# Designing a minibinder for a Terrabacteria group-specific protein

How can one small protein cover greasy side chains while also satisfying the charges beside them? That is the problem posed by this site on a group-specific protein from the Terrabacteria group, where aromatic and aliphatic residues lie among acidic and basic ones. Every structure and outcome here is predicted by a model, and none comes from an experiment.

Target sequence: MSSKIRSNIRFENEIYTQIVQLKEGEGFDTFIETVKFLIRLTIISSNNSVEELPLLTYENRFEQTISFHSRFIQYIDDFPFDVKMQLSRNDKINYLCFMGLKEYKTALVQFNEGGEHNEK

Starting binder, 89 residues: ESLLRYLARRMGFKSPRQFRLFILFLAFLEKYGISERSIEDIFEGYRRHVRSKGLSEEEQADAFLRFVKRVAKSYGFLPEFLEFIEDVD

Folding the sequences together gives this model.
Amino acid sequence: MSSKIRSNIRFENEIYTQIVQLKEGEGFDTFIETVKFLIRLTIISSNNSVEELPLLTYENRFEQTISFHSRFIQYIDDFPFDVKMQLSRNDKINYLCFMGLKEYKTALVQFNEGGEHNEK
Amino acid sequence: ESLLRYLARRMGFKSPRQFRLFILFLAFLEKYGISERSIEDIFEGYRRHVRSKGLSEEEQADAFLRFVKRVAKSYGFLPEFLEFIEDVD
């Protein structure tokens, strides 16, 4: 039986700022939609090449209640972070968003350059 | 040049929503071990179809979603894909 789980998520300041910027620049309807997309992108890409995860200092009080399907939370909880320390779910969501931002920005460059082609 | 970069350029998506769907779908095809050659053939087939019909940008958005669903069904991962993307809204 699948159910929704409400989580109150605190966001690191720089990650939050980048999510808001992405939402506003890329036609997402909501902050929550943007967060979920970034998490999904990280999970499905199988790109675990995490060069260095930022220090999470929740200096600003950017909090958002997000409803996740329990199966989606399971994907988050089970994500194989290559770190020595135990991560809270809150930390995991911030890191998944961070990695998703990196992945999407790389892809976005190519989308915005659409109009010039290298023919091979 | 990566497959994502190459296909994104050839498809010429004008809609961020289409591009986001394309990214997730491409990752699903790769997750399911579908060869790069087959992935290229899939998208080239769609691109030729759109060109031959002269679809507007709005019509292309609808056509692309239907195309993605048909391909996912043919490879047997449509239920998983729908569940995954429908949590995005």

Each variant is made from, and compared with, the best design so far, called the current lead.

## The central helix and its flanks

Problem: How do F19K and L26M in binder helix 2, with V88D in helix 5, affect the starting design?

Solution: Predicted affinity is much higher, and this variant becomes the current lead. Binder Phe19 lay against target Tyr104, Ala107 and Phe111. Lys19 instead touches target Leu108 and Phe111 and forms a salt bridge with Glu26, a mixed setting that suits lysine's hydrocarbon stem and charged tip. Binder residue 88 moves from target Arg40 to Lys4 and His69, while residue 26 stays out of steady contact. The pose shifts, and no single substitution can take the credit.

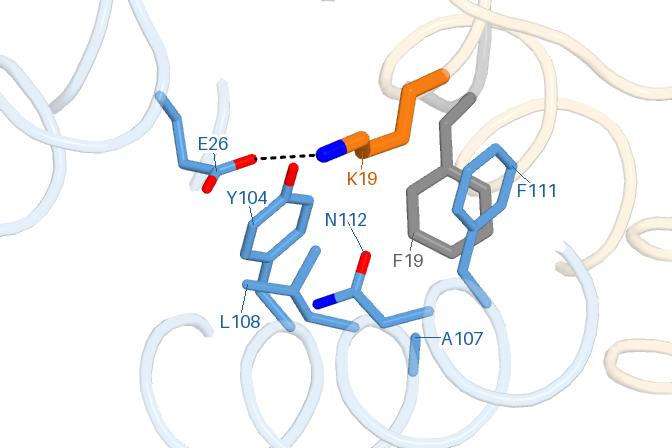
F19K near target Glu26, Leu108 and Phe111, with the old side chain gray, the new one orange and target residues blue. Only one of the repeated predictions is pictured each time, with dashes for its possible hydrogen bonds; the discussion ignores those that don't recur across predictions.

Problem: What does F13Y do in the loop after binder helix 1?

Solution: It is predicted to impair binding. Either ring rests on target Phe111, but binder Leu4 loses its contact with that residue. The added hydroxyl may fit poorly in this nonpolar cluster.

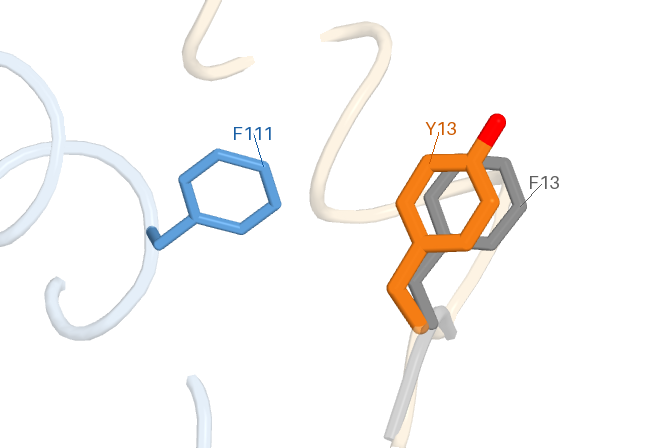
F13Y beside target Phe111.

Problem: What follows from R10K in helix 1, with R20M and K31F in helix 2?

Solution: The variant scores far below the current lead. Binder Met20 still touches target Phe28 and Phe37, but lacks arginine's hydrogen bond to the Glu26 backbone and salt bridge to Glu33. Binder residue 10 loses its bridge to target Glu119, while residue 31 stays on target Ile44. The missing polar links are a plausible cause.

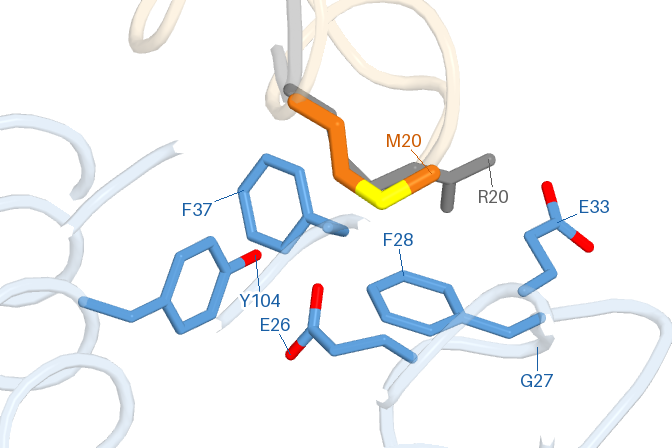
R20M among target Glu26, Phe28, Glu33 and Phe37.

Problem: How does the binder respond to S2D near its N-terminus, with I23L and Y32D in helix 2?

Solution: Predicted affinity is essentially unchanged. Binder Leu23 keeps target Tyr104 but lets go of Ala107, and binder Asp2 touches target Gln110 without serine's hydrogen bond. Binder residue 32 has no lasting contact in either form. The substitutions are not kept.

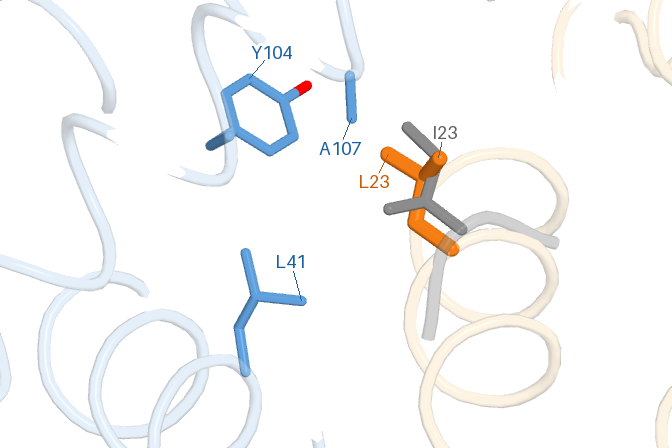
I23L near target Leu41, Tyr104 and Ala107.

Problem: What happens with A8E, F28I and D87Q, in helices 1, 2 and 5?

Solution: Predicted affinity is much lower, and the binder repositions. Where binder Ala8 sat against target Phe111, Glu8 approaches target Glu26, suggesting charge repulsion. Binder residue 87 trades a salt bridge with target Lys36 for contacts with His69 and Arg71. Binder residue 28 remains on target Ile44.

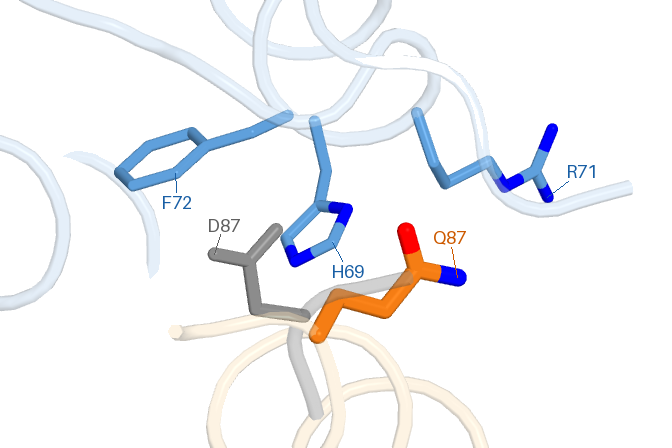
D87Q near target His69, Arg71 and Phe72, with the old binder overlaid on the new pose.

Problem: How do R10S in helix 1 and K19F and F22L in helix 2 fare?

Solution: They are predicted to impair binding severely. Binder residues 10 and 19 lose their salt bridges to target Glu119 and Glu26, respectively. Binder Leu22 lacks phenylalanine's contact with target Phe111, and the pose changes. Lost charge pairing and thinner packing may both contribute.

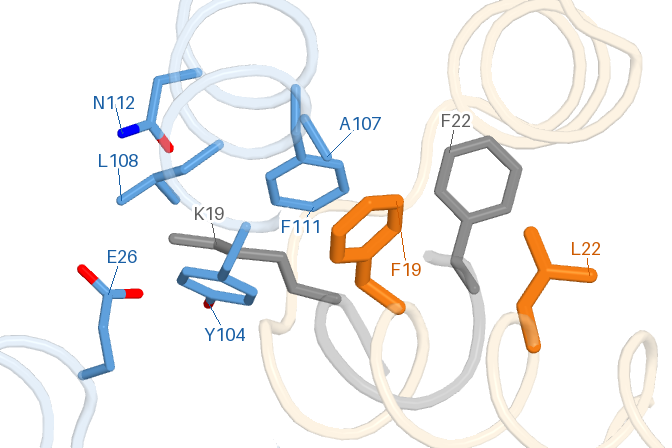
K19F and F22L near target Glu26, Ala107 and Phe111.

## Charges around the rim

Problem: What comes of combining F13Y in the loop, R47K in helix 3 and D88S in helix 5?

Solution: The variant scores below the current lead. Binder residue 47 loses its salt bridge to target Glu119. Binder Ser88 only grazes target His69, whereas aspartate engaged both it and target Lys4. Binder Tyr13 stays on target Phe111, and since F13Y alone lowers predicted affinity, it could explain this result.

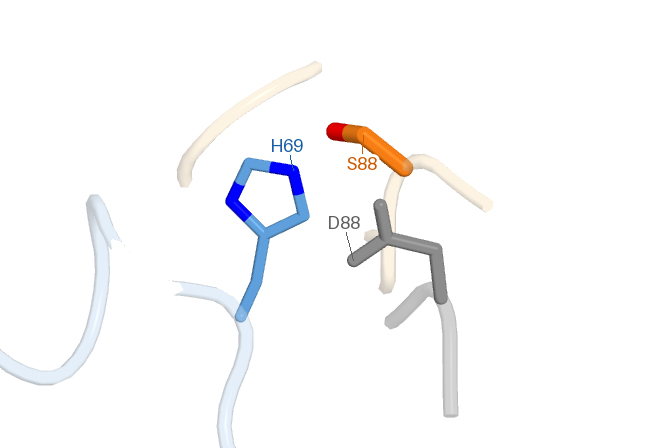
D88S beside target His69, with the old binder overlaid on the new pose.

Problem: What does R47K do alone?

Solution: It scores level with the current lead and is not adopted. The salt bridge to target Glu119 disappears, so this charge pair seems to contribute little.

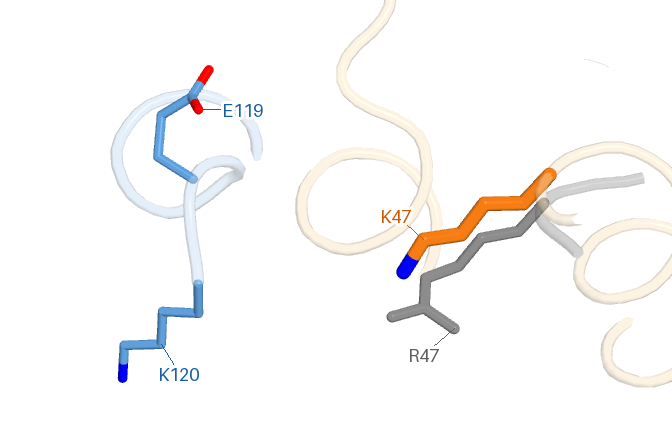
R47K near target Glu119 and Lys120.

Problem: What is the effect of R10E in helix 1, with K19P and L24S in helix 2?

Solution: The variant scores far below the current lead, and its placement is too uncertain to assign contacts. Plausibly, binder Glu10 repels its position's former partner, target Glu119, and Pro19 disrupts the binder helix. Binder Ser24 also removes a leucine that lay against target Arg40 and Leu41.

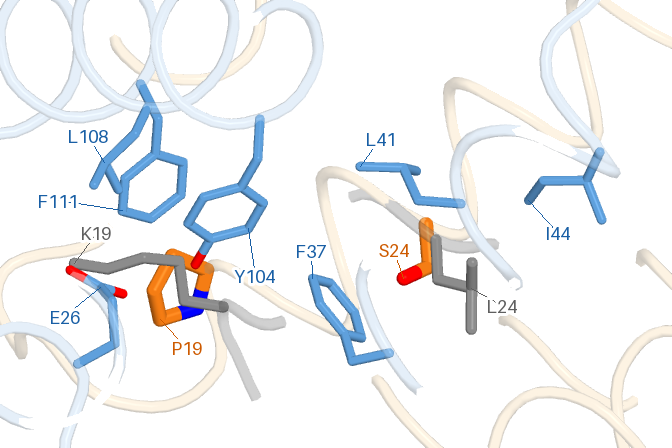
K19P and L24S with target Glu26, Phe37, Leu41 and Phe111.

Problem: How does the charge reversal E36R in helix 3 turn out?

Solution: It is predicted to improve binding and joins the current lead. Neither side chain holds a contact with the target, so there is no direct explanation. Elsewhere, binder Leu4 gains target Ala107, and binder Arg9 gains a backbone hydrogen bond with target Asn118.

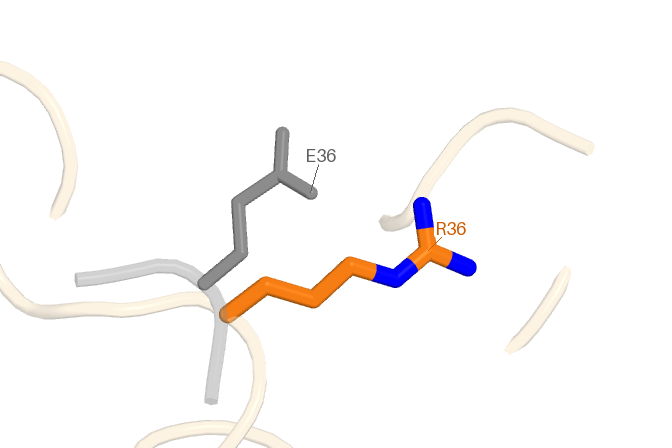
E36R, with no target residue near enough to draw.

## Aromatic patches and the target's tail

Problem: What results from R20Y and I23V in helix 2, with I85L in helix 5?

Solution: Predicted affinity is far lower. Binder Tyr20 retains target Phe28 and Phe37, but offers Glu33 a hydrogen bond in place of a salt bridge and loses the Glu26 backbone. This again suggests that packing alone cannot replace arginine. Binder residue 23 moves from target Tyr104 and Ala107 to Phe111, while residue 85 still only brushes target Arg40.

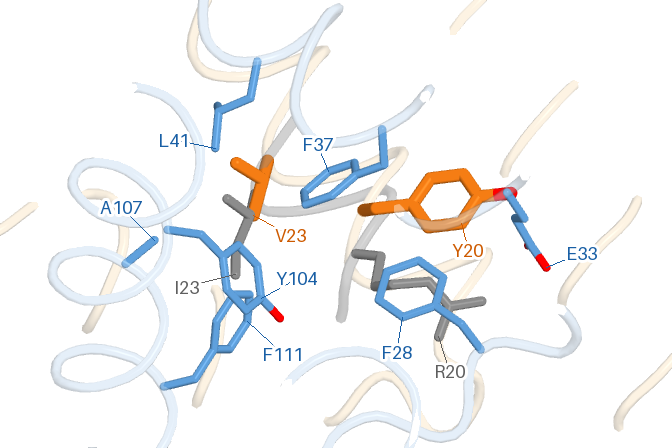
R20Y and I23V near target Phe28, Glu33, Phe37, Tyr104 and Phe111.

Problem: How do three nonpolar substitutions, A8L, R20M and D87A, perform?

Solution: Together they score far below the current lead, in an altered pose. Binder residue 8 leaves target Phe111 and Gly114, perhaps because leucine is too bulky, and binder Met20 lacks arginine's polar links. Binder residue 87 exchanges target Lys36 and His69 for Arg71, Phe72 and Tyr75.

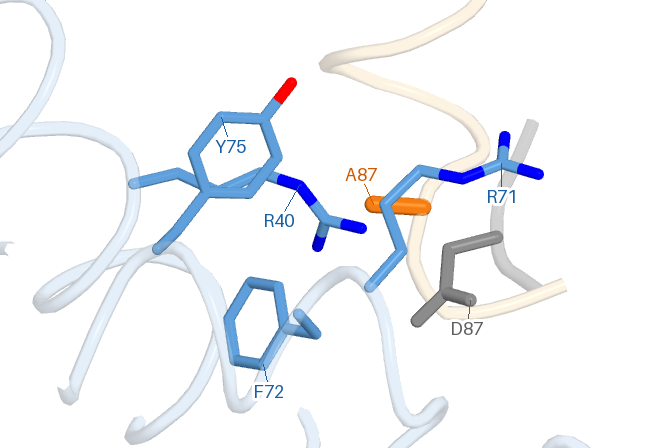
D87A near target Arg71, Phe72 and Tyr75, with the old binder overlaid on the new pose.

Problem: What about R9H in helix 1, with P16Y and F28M in helix 2?

Solution: Predicted affinity holds roughly steady, and the current lead stays. Binder His9 gives up target His117 and Asn118 but hydrogen-bonds to the Gly114 backbone. Binder Tyr16 lies against target Glu26 and Gly27, where proline hardly reached, and binder Met28 keeps target Ile44. Gains and losses may cancel.

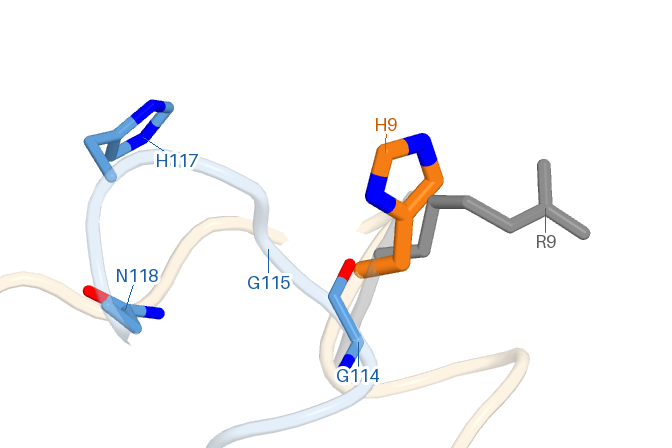
R9H beside target Gly114, His117 and Asn118.

Problem: Where do R9Y, K19R and E86Q, in helices 1, 2 and 5, leave the design?

Solution: It scores far below the current lead. Binder Tyr9 rests on target Gly114 and Gly115, losing His117 and Asn118. Binder Arg19 keeps the bridge to target Glu26 but loses Leu108, so positive charge alone may be insufficient there. Binder Gln86 adds a backbone hydrogen bond with target Arg40. The contacts do not single out a cause.

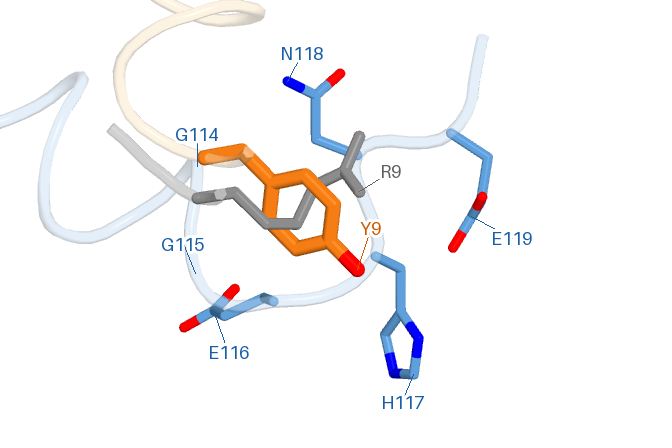
R9Y along the target segment from Gly114 to Glu119.

## Along the target's helices

Problem: What do A27V and K31L in helix 2 do alongside F84Y in helix 5?

Solution: They are predicted to impair binding. Binder Tyr84 still touches target Arg40 and Ile44, but loses Ile43, Tyr75 and the backbone hydrogen bond with Arg40. Its hydroxyl may suit this largely nonpolar patch poorly. Binder Val27 adds target Ser45, while binder Leu31 nearly slips off target Ile44.

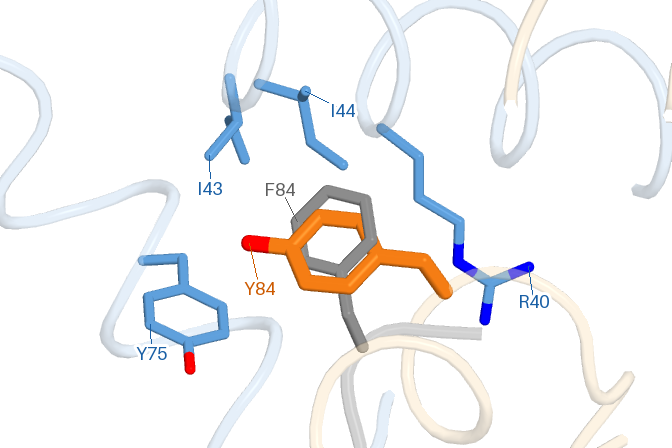
F84Y among target Arg40, Ile43, Ile44 and Tyr75.

Problem: What do F84M and I85V in helix 5 do alongside D89Y at the C-terminus?

Solution: Predicted affinity is higher, and all three enter the current lead. Binder Met84 keeps phenylalanine's contacts and also reaches target Phe72, perhaps because its flexible chain adapts to the surface. Binder residues 85 and 89 make little or no contact before or after. Methionine is thus a likely contributor, though no variant isolates it.

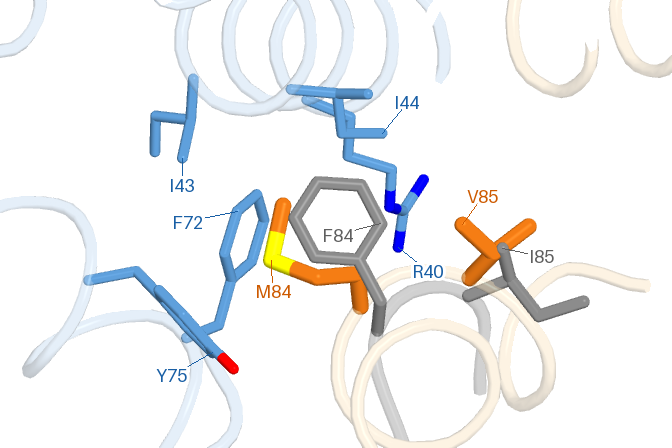
F84M and I85V near target Arg40, Ile43, Ile44, Phe72 and Tyr75.

Problem: How does a variant with R20K, I23T and V85W compare?

Solution: Its predicted affinity is much lower, and the pose moves. Binder Lys20 preserves the charge and the packing against target Phe28 and Phe37, yet loses Glu26 and Glu33. Arginine's broad guanidinium group may be needed to reach both. Binder Thr23 swaps target Ala107 for Leu41, and binder Trp85 merely skims target Arg40.

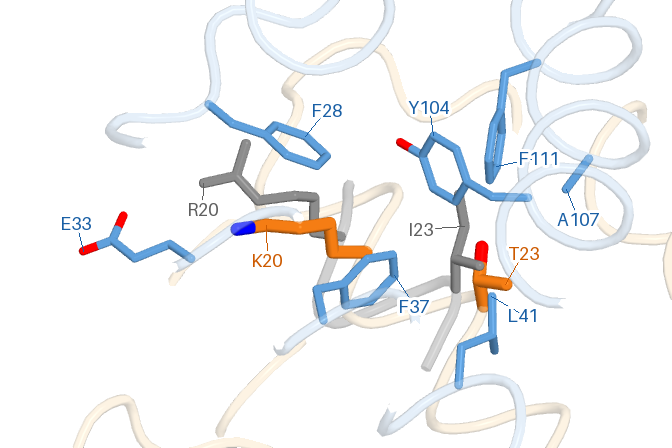
R20K and I23T near target Phe28, Glu33, Phe37, Leu41 and Tyr104.

Problem: What is the outcome of A8V and R9I in helix 1, with A27S in helix 2?

Solution: They are predicted to impair binding greatly. Binder Ile9 keeps only target Gly114, giving up arginine's network with His117, Asn118 and Glu119, a probable cost. Binder Val8 and Ser27 retain their partners, although the bulkier valine might explain why binder Leu4 leaves target Phe111.

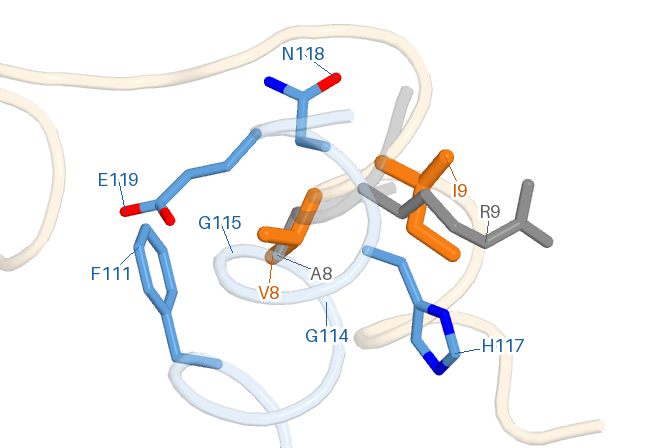
R9I and A8V near target Phe111, Gly114, His117 and Glu119.

## The whole interface

The best design overall carries F19K, L26M, E36R, F84M, I85V, V88D and D89Y. It scores far above the start, and its interface is predicted with confidence.

Final sequence: ESLLRYLARRMGFKSPRQKRLFILFMAFLEKYGISRRSIEDIFEGYRRHVRSKGLSEEEQADAFLRFVKRVAKSYGFLPEFLEMVEDDY

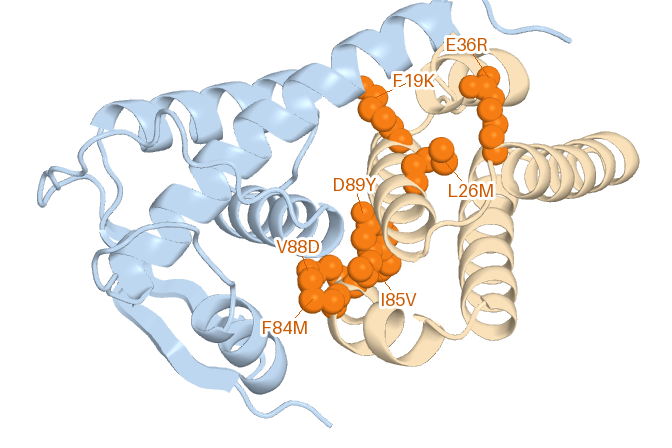
The final complex, with the target pale blue, the binder pale orange and side chains that differ from the start as orange spheres.

Most substitutions come in groups, so preferences at single positions are largely inferred. In binder helix 2, the predictions favor side chains that combine packing with charge pairing: Lys19 between target Glu26 and Phe111, and Arg20 against target Phe28 and Phe37 while bonding to Glu33 and the Glu26 backbone. Nonpolar binder residues at 23, 24, 27 and 28 cover the surface from target Tyr104 to Ile44.

On one flank, the predictions favor a small binder Ala8, with Phe13 and Phe22, around target Phe111. Binder residue 9 does best as arginine or histidine, each hydrogen-bonded to the target's C-terminal region. On the other flank, they favor a flexible binder Met84 among target Ile43, Ile44, Phe72 and Tyr75, with aspartates at binder positions 87 and 88 near target His69 and Arg40.

The predictions argue against replacing binder Lys19 or Arg20, even with another base, enlarging Ala8, or placing tyrosine at binder position 13 or 84.